Mutating a nanobody against V-type ATP synthase subunit F

Target, V-type ATP synthase subunit F from Bacillota (possibly one domain of it): MYSYLISNDESIVQGLKLSGIRGTFSKDRENLRSIFKNTLKDEKIGTVILTEDVSEIVHDLLIEHRKKRKAKPLIVIIPGQGGLRDKDFILRSVKESLGVKID

Starting binder, a 125-residue nanobody: EVQLLESGGGLVQPGGSLRLSCAASGRTFSLYATGWFRQAPGKGREFVATIDWSGDKTYYGDSVKGRFTISRDNSKNTAYLQMNSLRAEDTAVYYCAAMPEGFGRVSDERGYYYWGQGTQVTVSS

Predicted complex (target, then binder):
Amino acid sequence: MYSYLISNDESIVQGLKLSGIRGTFSKDRENLRSIFKNTLKDEKIGTVILTEDVSEIVHDLLIEHRKKRKAKPLIVIIPGQGGLRDKDFILRSVKESLGVKID
Amino acid sequence: EVQLLESGGGLVQPGGSLRLSCAASGRTFSLYATGWFRQAPGKGREFVATIDWSGDKTYYGDSVKGRFTISRDNSKNTAYLQMNSLRAEDTAVYYCAAMPEGFGRVSDERGYYYWGQGTQVTVSS
Repeated sequence: MYSYLISNDESIVQGLKLSGIRGTFSKDRENLRSIFKNTLKDEKIGTVILTEDVSEIVHDLLIEHRKKRKAKPLIVIIPGQGGLRDKDFILRSVKESLGVKID
Repeated sequence: EVQLLESGGGLVQPGGSLRLSCAASGRTFSLYATGWFRQAPGKGREFVATIDWSGDKTYYGDSVKGRFTISRDNSKNTAYLQMNSLRAEDTAVYYCAAMPEGFGRVSDERGYYYWGQGTQVTVSS
């Protein structure tokens, strides 16, 4: 299983891709919602990572998913702040969070 | 970003009660776990309590279980900490903090990206 990022911030998508995290960039609200729905159906994806703005765009779908008992994939929301230094910190924090959430 | 503002601190006698409020603005409040940490003089921050995005799950530090109750009202973008049976050791600055739901462990302050400025609670005879 692997993690998948959905973001409306292209620099975060590219920065995390360099660190081995697959993802999709889009600024279109309907496209982001469609991508999110599709990632929830993909059995190979263990964790979906959303930047904060995307989490608000898919809020209703996210809430519906979280109501399921032991819902998979796990949903992780990260801050959408820019900069390469911030992206390195975000990557480390996501790795630590994924370890904690599995327990 | 989320902006947090605490209120309700003050001076209270041992055995008394206080209710802290944490008003949030900026982003959709229901996407965040909201909690309280406290810091006594010369000590590190101590986890007090956290409530999940919906209000269904609550978590408490061992020193406050049974005495403190955390709640939230998403329609008012506010979380509350009801503190009963207060003791001298509860004297501290209390900080409201928010973490995107699911980001980290609720007792780990590193997962809380948004913090208020704190409100003083003093329990003294």

The site centres on a target strand, I75 to I78, with loop residues P79 and R85 beyond it. One helical stretch runs from acidic E52, D53 and E56 through H59, L62 and I63 to R66, and another carries F89, S93, E96 and S97. Residues are numbered sequentially along each chain, without an antibody numbering scheme. Every structure and every change in binding here comes from computation, and none is measured.

The first candidate carries Y113→R and Y114→F in the binder's CDR3, and it ranks lower than the starting design. In that design, Y113 rests against target P79 and F89, and Y114 hydrogen bonds to target E52. The mutations put a charge beside a nonpolar patch and remove a hydroxyl. Either could explain why the complex can no longer be modelled reliably.

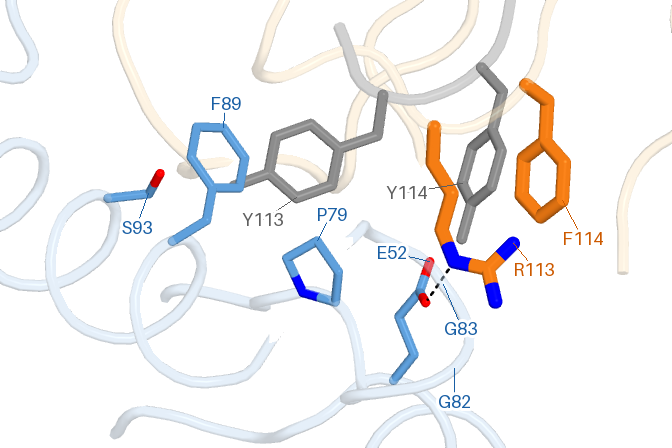
Y113→R and Y114→F near target E52, P79 and F89, with old side chains gray, new ones orange and target residues blue. Each close-up shows one of several predicted models, with close polar atoms joined by dashes; the description keeps to bonds found in a majority of the models.

With R105→L in CDR3, predicted binding is stronger. Neither arginine nor leucine keeps in touch with the target, so the contacts do not explain the gain. This candidate becomes the running best, and L105 is carried forward.

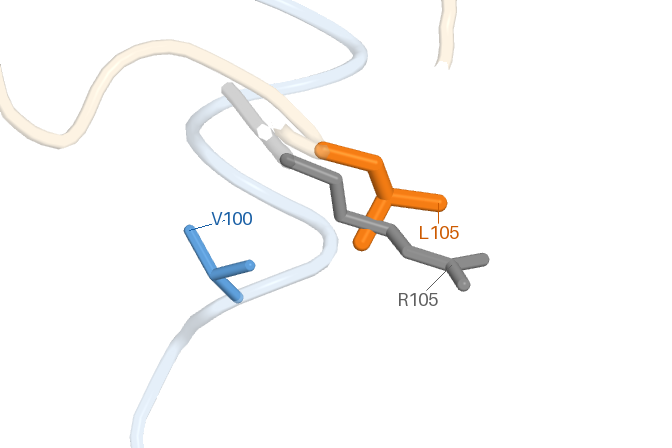
R105→L, with target V100.

R110→K and G111→R, both in CDR3, have a strongly negative predicted effect. K110 avoids the like-charge approach that R110 makes to target R92, and R111 forms a salt bridge with target E96. But the binder shifts, and in CDR1, R27 loses its salt bridge to target D53 and T28 its hydrogen bonds to target E56. The new bridge and some fresh CDR1 contacts apparently fail to cover that loss.

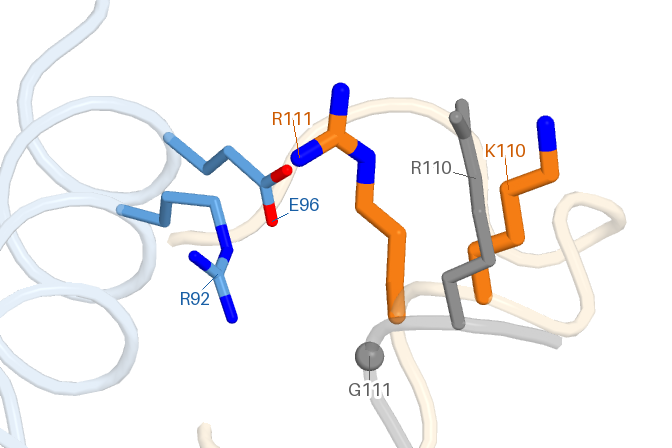
R110→K and G111→R, with target R92 and E96.

Pairing R110→Q with Y114→V ranks much lower, and no dependable placement emerges. Glutamine removes the positive charge near target R92, while valine gives up both the ring and the hydroxyl that meet target E52. The second change looks costlier, though the pair cannot separate them.

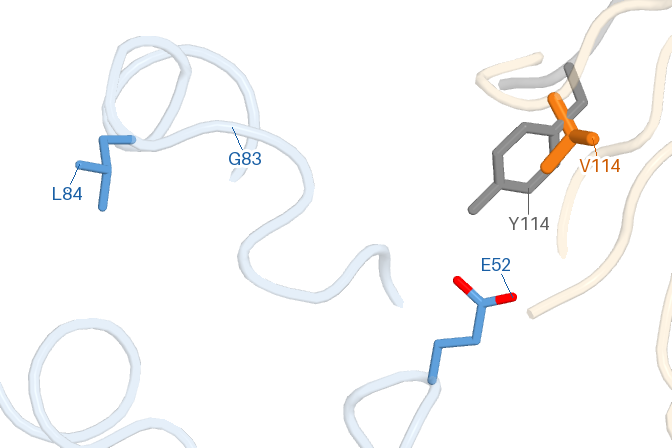
Y114→V, with target E52, G83 and L84.

For R110→P with Y113→F, predicted binding is weaker. P110 only grazes target F89, and F113 lies against both P79 and F89, where the running best's tyrosine reaches just P79. These contacts look harmless and leave the drop unexplained, although proline may constrain the loop.

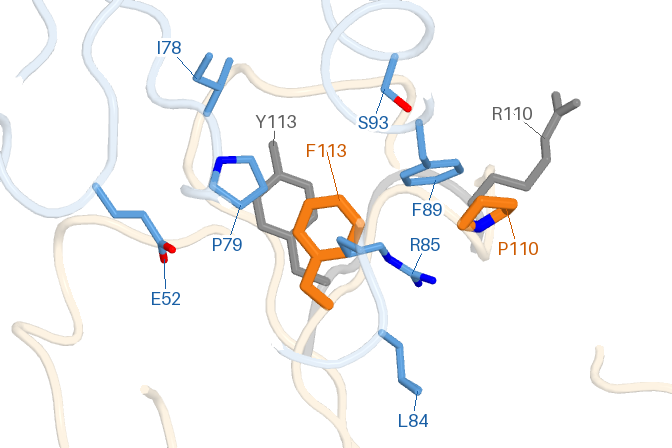
Y113→F and R110→P, with target P79, R85 and F89.

G111→R on its own ranks lower. Like the glycine, the arginine finds no lasting partner on the target. Binder R27 again loses target D53, and T28 stays against E56 without its hydrogen bonds, suggesting that a change in CDR3 can unsettle CDR1.

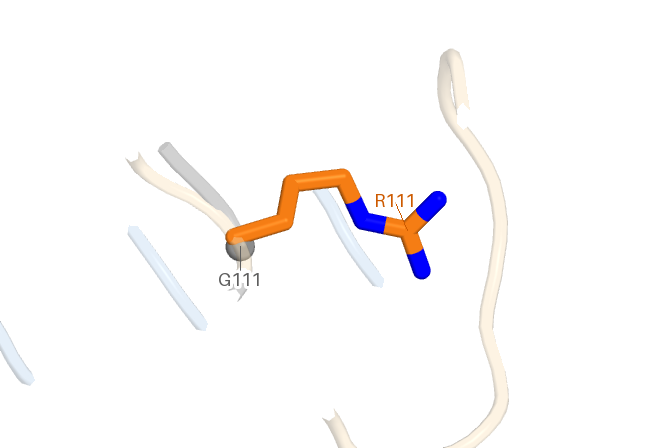
G111→R, with no target residue close enough to draw.

Combining R27→Y in CDR1 with E101→Y in CDR3 makes predicted binding much weaker, and the pose becomes uncertain. In the running best, R27 pairs with target D53, while E101 lies along target R66 and hydrogen bonds to it through its backbone. Each tyrosine removes a charge that complements its neighbour on the target.

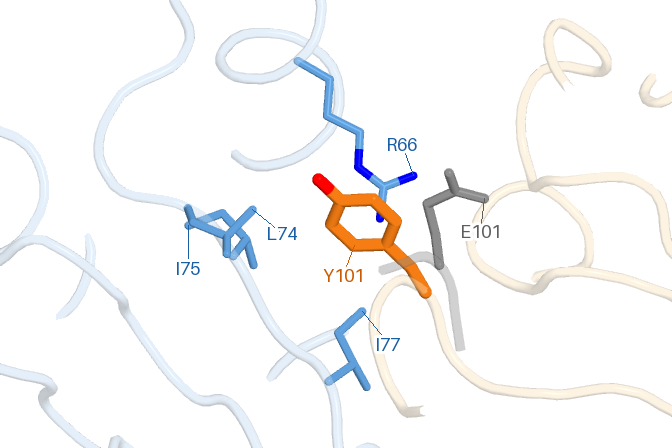
E101→Y, with target R66, I75 and I77.

G111→R together with Y113→M has a strongly positive predicted effect. R111 now forms a salt bridge with target E96 and hydrogen bonds to S97 and the backbone of S93. M113 spreads across target P79, R85 and F89, and binder E101 gains a backbone-to-backbone hydrogen bond with target I77. Since G111→R alone ranks lower, flexible methionine may let the loop settle where arginine is useful, but Y113→M is never tested alone. Both mutations enter the running best.

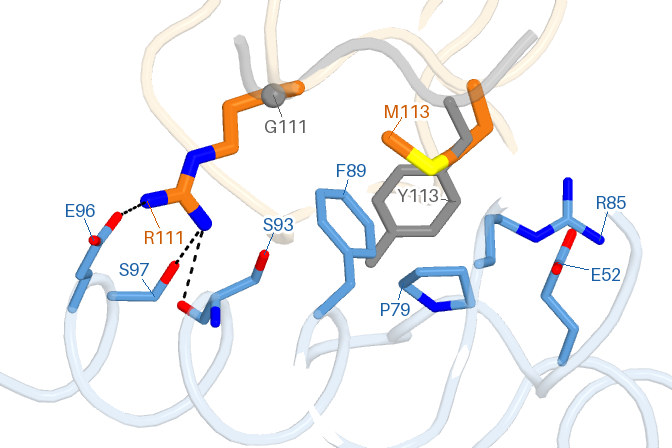
Y113→M and G111→R, with target P79, R85, F89, S93, E96 and S97.

The candidate with E101→L and M113→Y ranks far lower. L101 keeps the backbone bond to target I77 and touches I75, but leaves R66. Binder L31 also loses target E56, and binder P100 loses E52. Tyrosine reaches the same residues as methionine, so the lost R66 interaction is the more visible suspect, though the reversion may contribute.

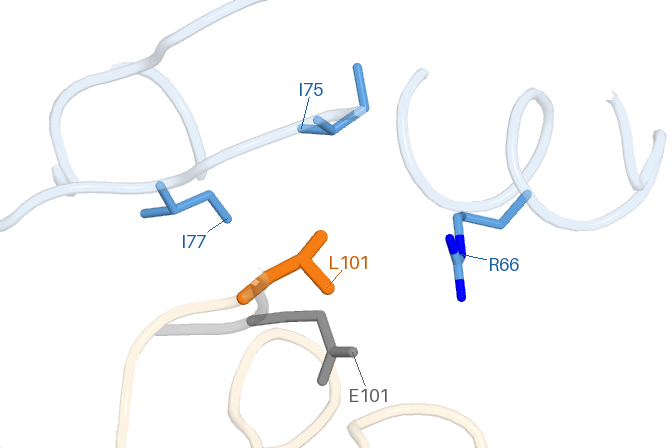
E101→L, with target R66, I75 and I77.

R27→K and S30→I in CDR1 weaken predicted binding sharply. Lysine keeps the positive charge but sustains none of arginine's salt bridges to target E52 and D53, perhaps because it lacks the reach and the broad guanidinium group. I30 gains contact with target I63, while binder R111 loses its bond to the S93 backbone.

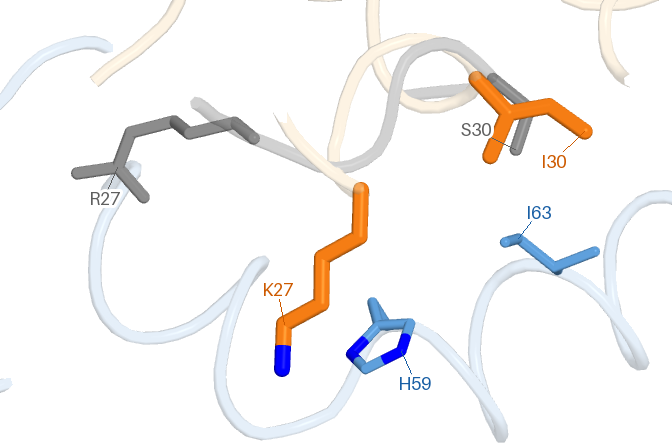
R27→K and S30→I, with target H59 and I63 and the old binder laid onto the new pose.

The predicted effect of L31→I in CDR1 with W53→F in CDR2 is negative. L31 nestles among target S55, E56, H59, L62 and I77, whereas isoleucine, branched closer to the backbone, meets only E52 and I77. The smaller ring at 53 keeps target R66 but trades I63 for L62. Binder R27 swaps its E52 salt bridge for one with E56, and T28 loses a hydrogen bond, so both shapes may matter to how the loops sit.

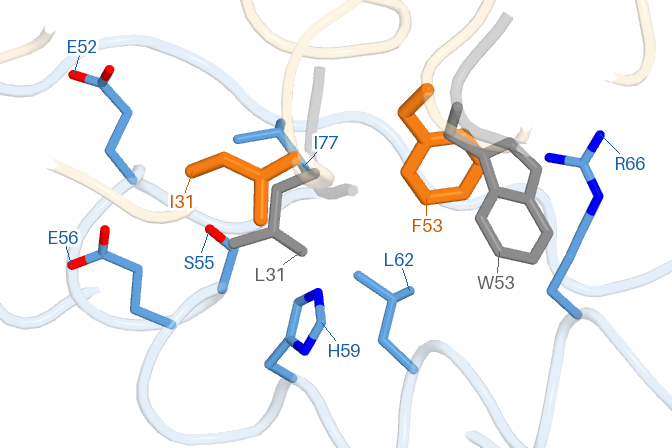
L31→I and W53→F, with target S55, E56, H59, L62, R66 and I77.

L31→I with its neighbour Y32→I ranks far lower and yields no trustworthy complex. Besides reshaping position 31, this removes the tyrosine that leans on target E52 and hydrogen bonds to it. Isoleucine has no side-chain donor to offer that carboxylate.

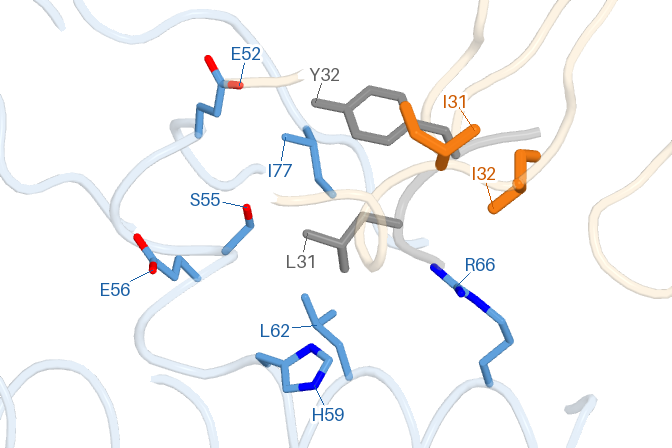
L31→I and Y32→I, with target E52, S55, H59 and I77.

With Y114→F alone, predicted binding is much weaker, and the binder cannot be placed with confidence. Only a hydroxyl is removed, so its hydrogen bond to target E52 is very likely important. That also fits the earlier candidates with phenylalanine or valine here.

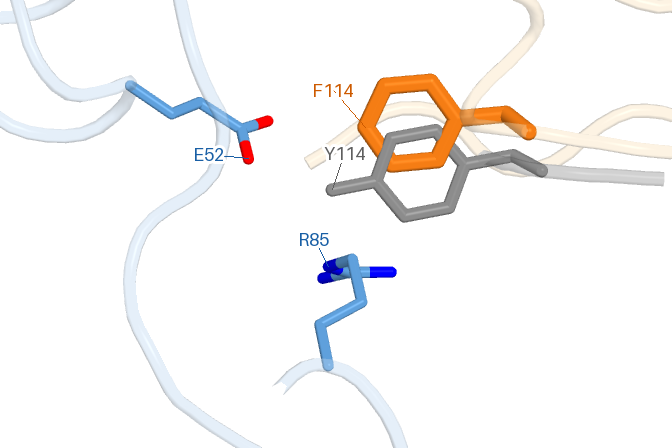
Y114→F, with target E52 and R85.

P100→I and R111→K, both in CDR3, bring a large drop in rank. I100 extends proline's contacts with target E52 and I77 to I78 and P79. K111 keeps the E96 salt bridge but loses the hydrogen bonds to S93 and S97. Backbone bonds from binder E101 to target I77 and from binder F103 to target S97 also vanish, so the extra nonpolar contact seems to come with a poorer loop fit.

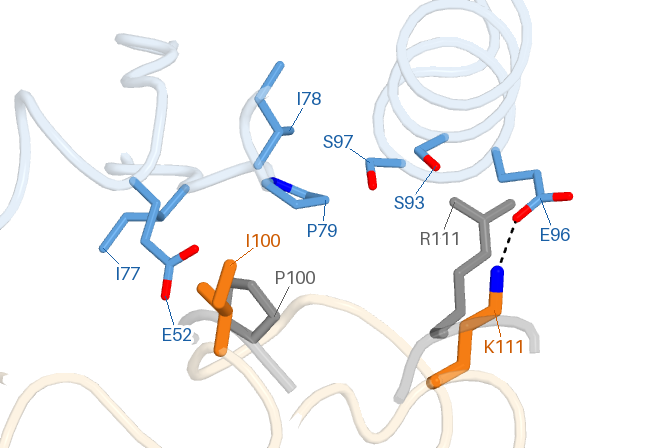
P100→I and R111→K, with target I77, I78, P79, S93, E96 and S97.

R111→Q by itself has a large negative predicted effect and leaves the binding mode unresolved. Glutamine can hydrogen bond, but it is shorter and neutral. With the lysine result, this suggests that target S93, E96 and S97 call for arginine's combination of charge, length and donors.

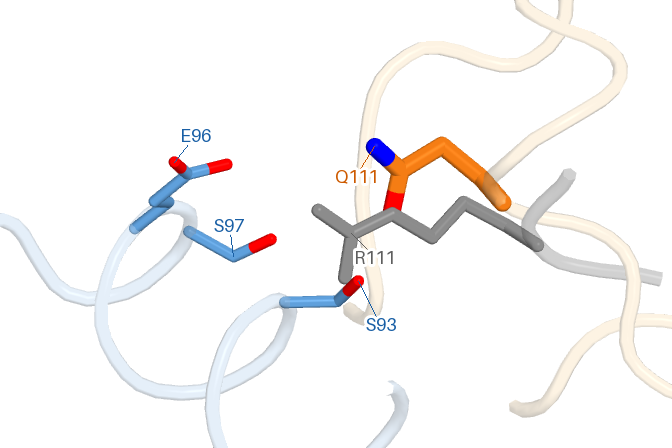
R111→Q, with target S93, E96 and S97.

The pair R27→I and E101→R ranks much lower, without a reliable pose. Isoleucine cannot form salt bridges with target E52 and D53, and arginine at 101 would put a positive charge beside target R66. Either change could be responsible.

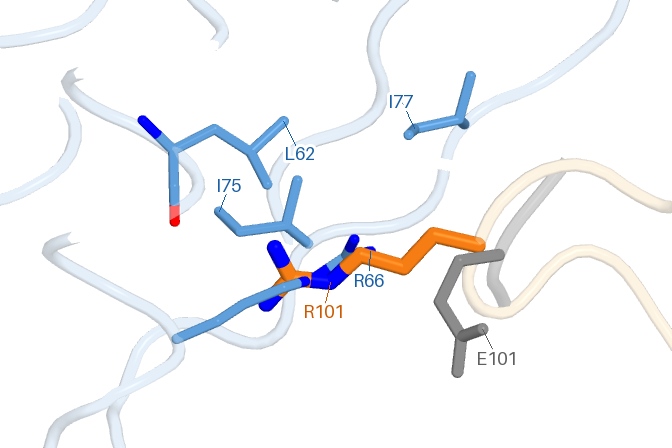
E101→R, with target L62, R66, I75 and I77 and the variant laid onto the earlier design's pose.

Predicted binding falls steeply with S30→E in CDR1 and F103→H in CDR3, and the placement is again doubtful. S30 only brushes target I63 and R66, whereas F103 sits against I78, P79 and S93 and bonds to S97 through its backbone. A smaller, more polar ring probably suits that largely nonpolar spot poorly, though the added glutamate may share the blame.

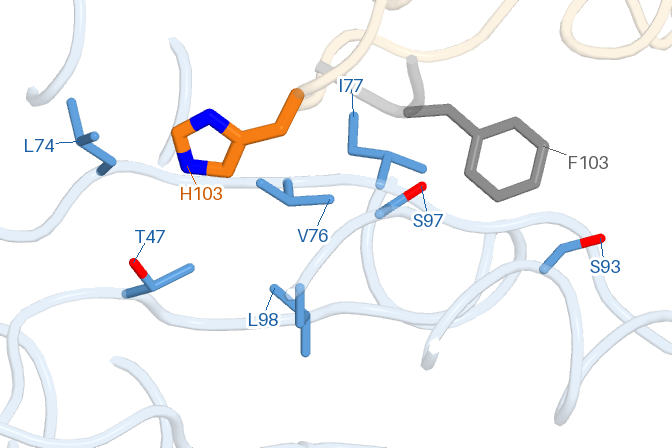
F103→H, with target V76, I77, S93 and S97 and the variant laid onto the earlier design's pose.

T28→G in CDR1 ranks far lower. Threonine holds target E56 through both side-chain and backbone hydrogen bonds, while glycine merely skims E56 and H59. Losing the backbone bond too suggests that threonine helps position the loop. A new hydrogen bond from binder S30 to target H59 does not make up the difference.

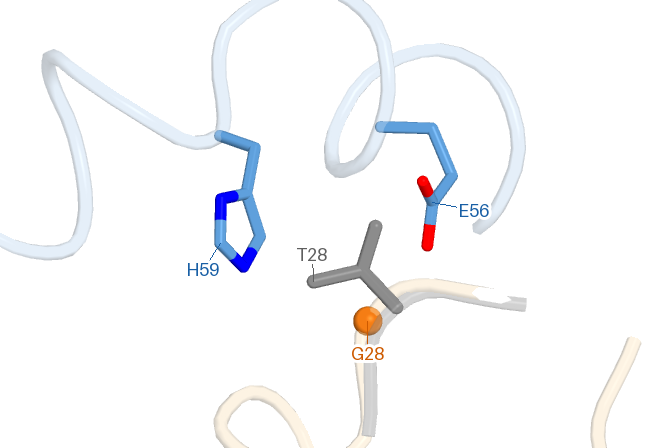
T28→G, with target E56 and H59.

For S30→T with R110→K, predicted binding is stronger. T30 lightly touches target H59, I63 and R66, K110 just reaches F89, and binder P100 gains contact with target I78. These small adjustments do not clearly explain the gain or assign it to either mutation. Both are kept in the running best.

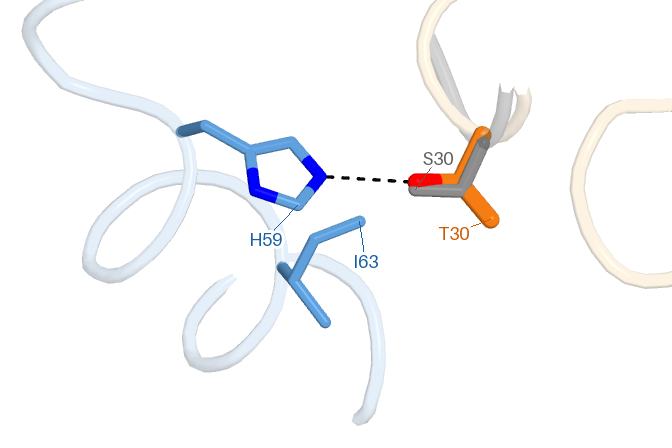
S30→T, with target H59 and I63.

That candidate is the best overall. It carries S30→T, R105→L, R110→K, G111→R and Y113→M, ranks far higher than the start, and has a confidently predicted interface, which includes a salt bridge from framework E1 to target R85.

Final binder: EVQLLESGGGLVQPGGSLRLSCAASGRTFTLYATGWFRQAPGKGREFVATIDWSGDKTYYGDSVKGRFTISRDNSKNTAYLQMNSLRAEDTAVYYCAAMPEGFGLVSDEKRYMYWGQGTQVTVSS

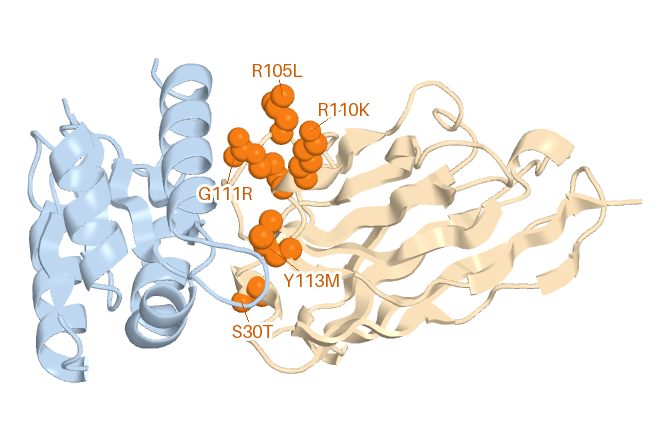
The whole final complex, with the target pale blue, the binder pale orange and side chains that differ from the start as orange spheres.

The predictions favor a binder that meets the target's acidic residues with well-placed donors: arginine at 27 for E52 and D53, threonine at 28 for E56, and tyrosines at 32 and 114 for E52. Arginine at 111 suits S93, E96 and S97 when accompanied by methionine at 113, which covers P79, R85 and F89. Around the target strand and neighbouring helix, they favor keeping binder L31, W53, P100 and F103 for nonpolar fit, and E101 for its acidic side chain beside R66 and its backbone bond to I77. Support for T28, R111 and Y114 comes from single mutations, while the other preferences rest on paired ones and are less certain.

The predictions argue against removing the hydroxyl at 114, shrinking 28 to glycine, treating lysine as equivalent to arginine at 27 or 111, or dropping the negative charge at 101. They also argue against any added salt bridge or nonpolar contact that costs the existing hydrogen bonds to target E56 and I77.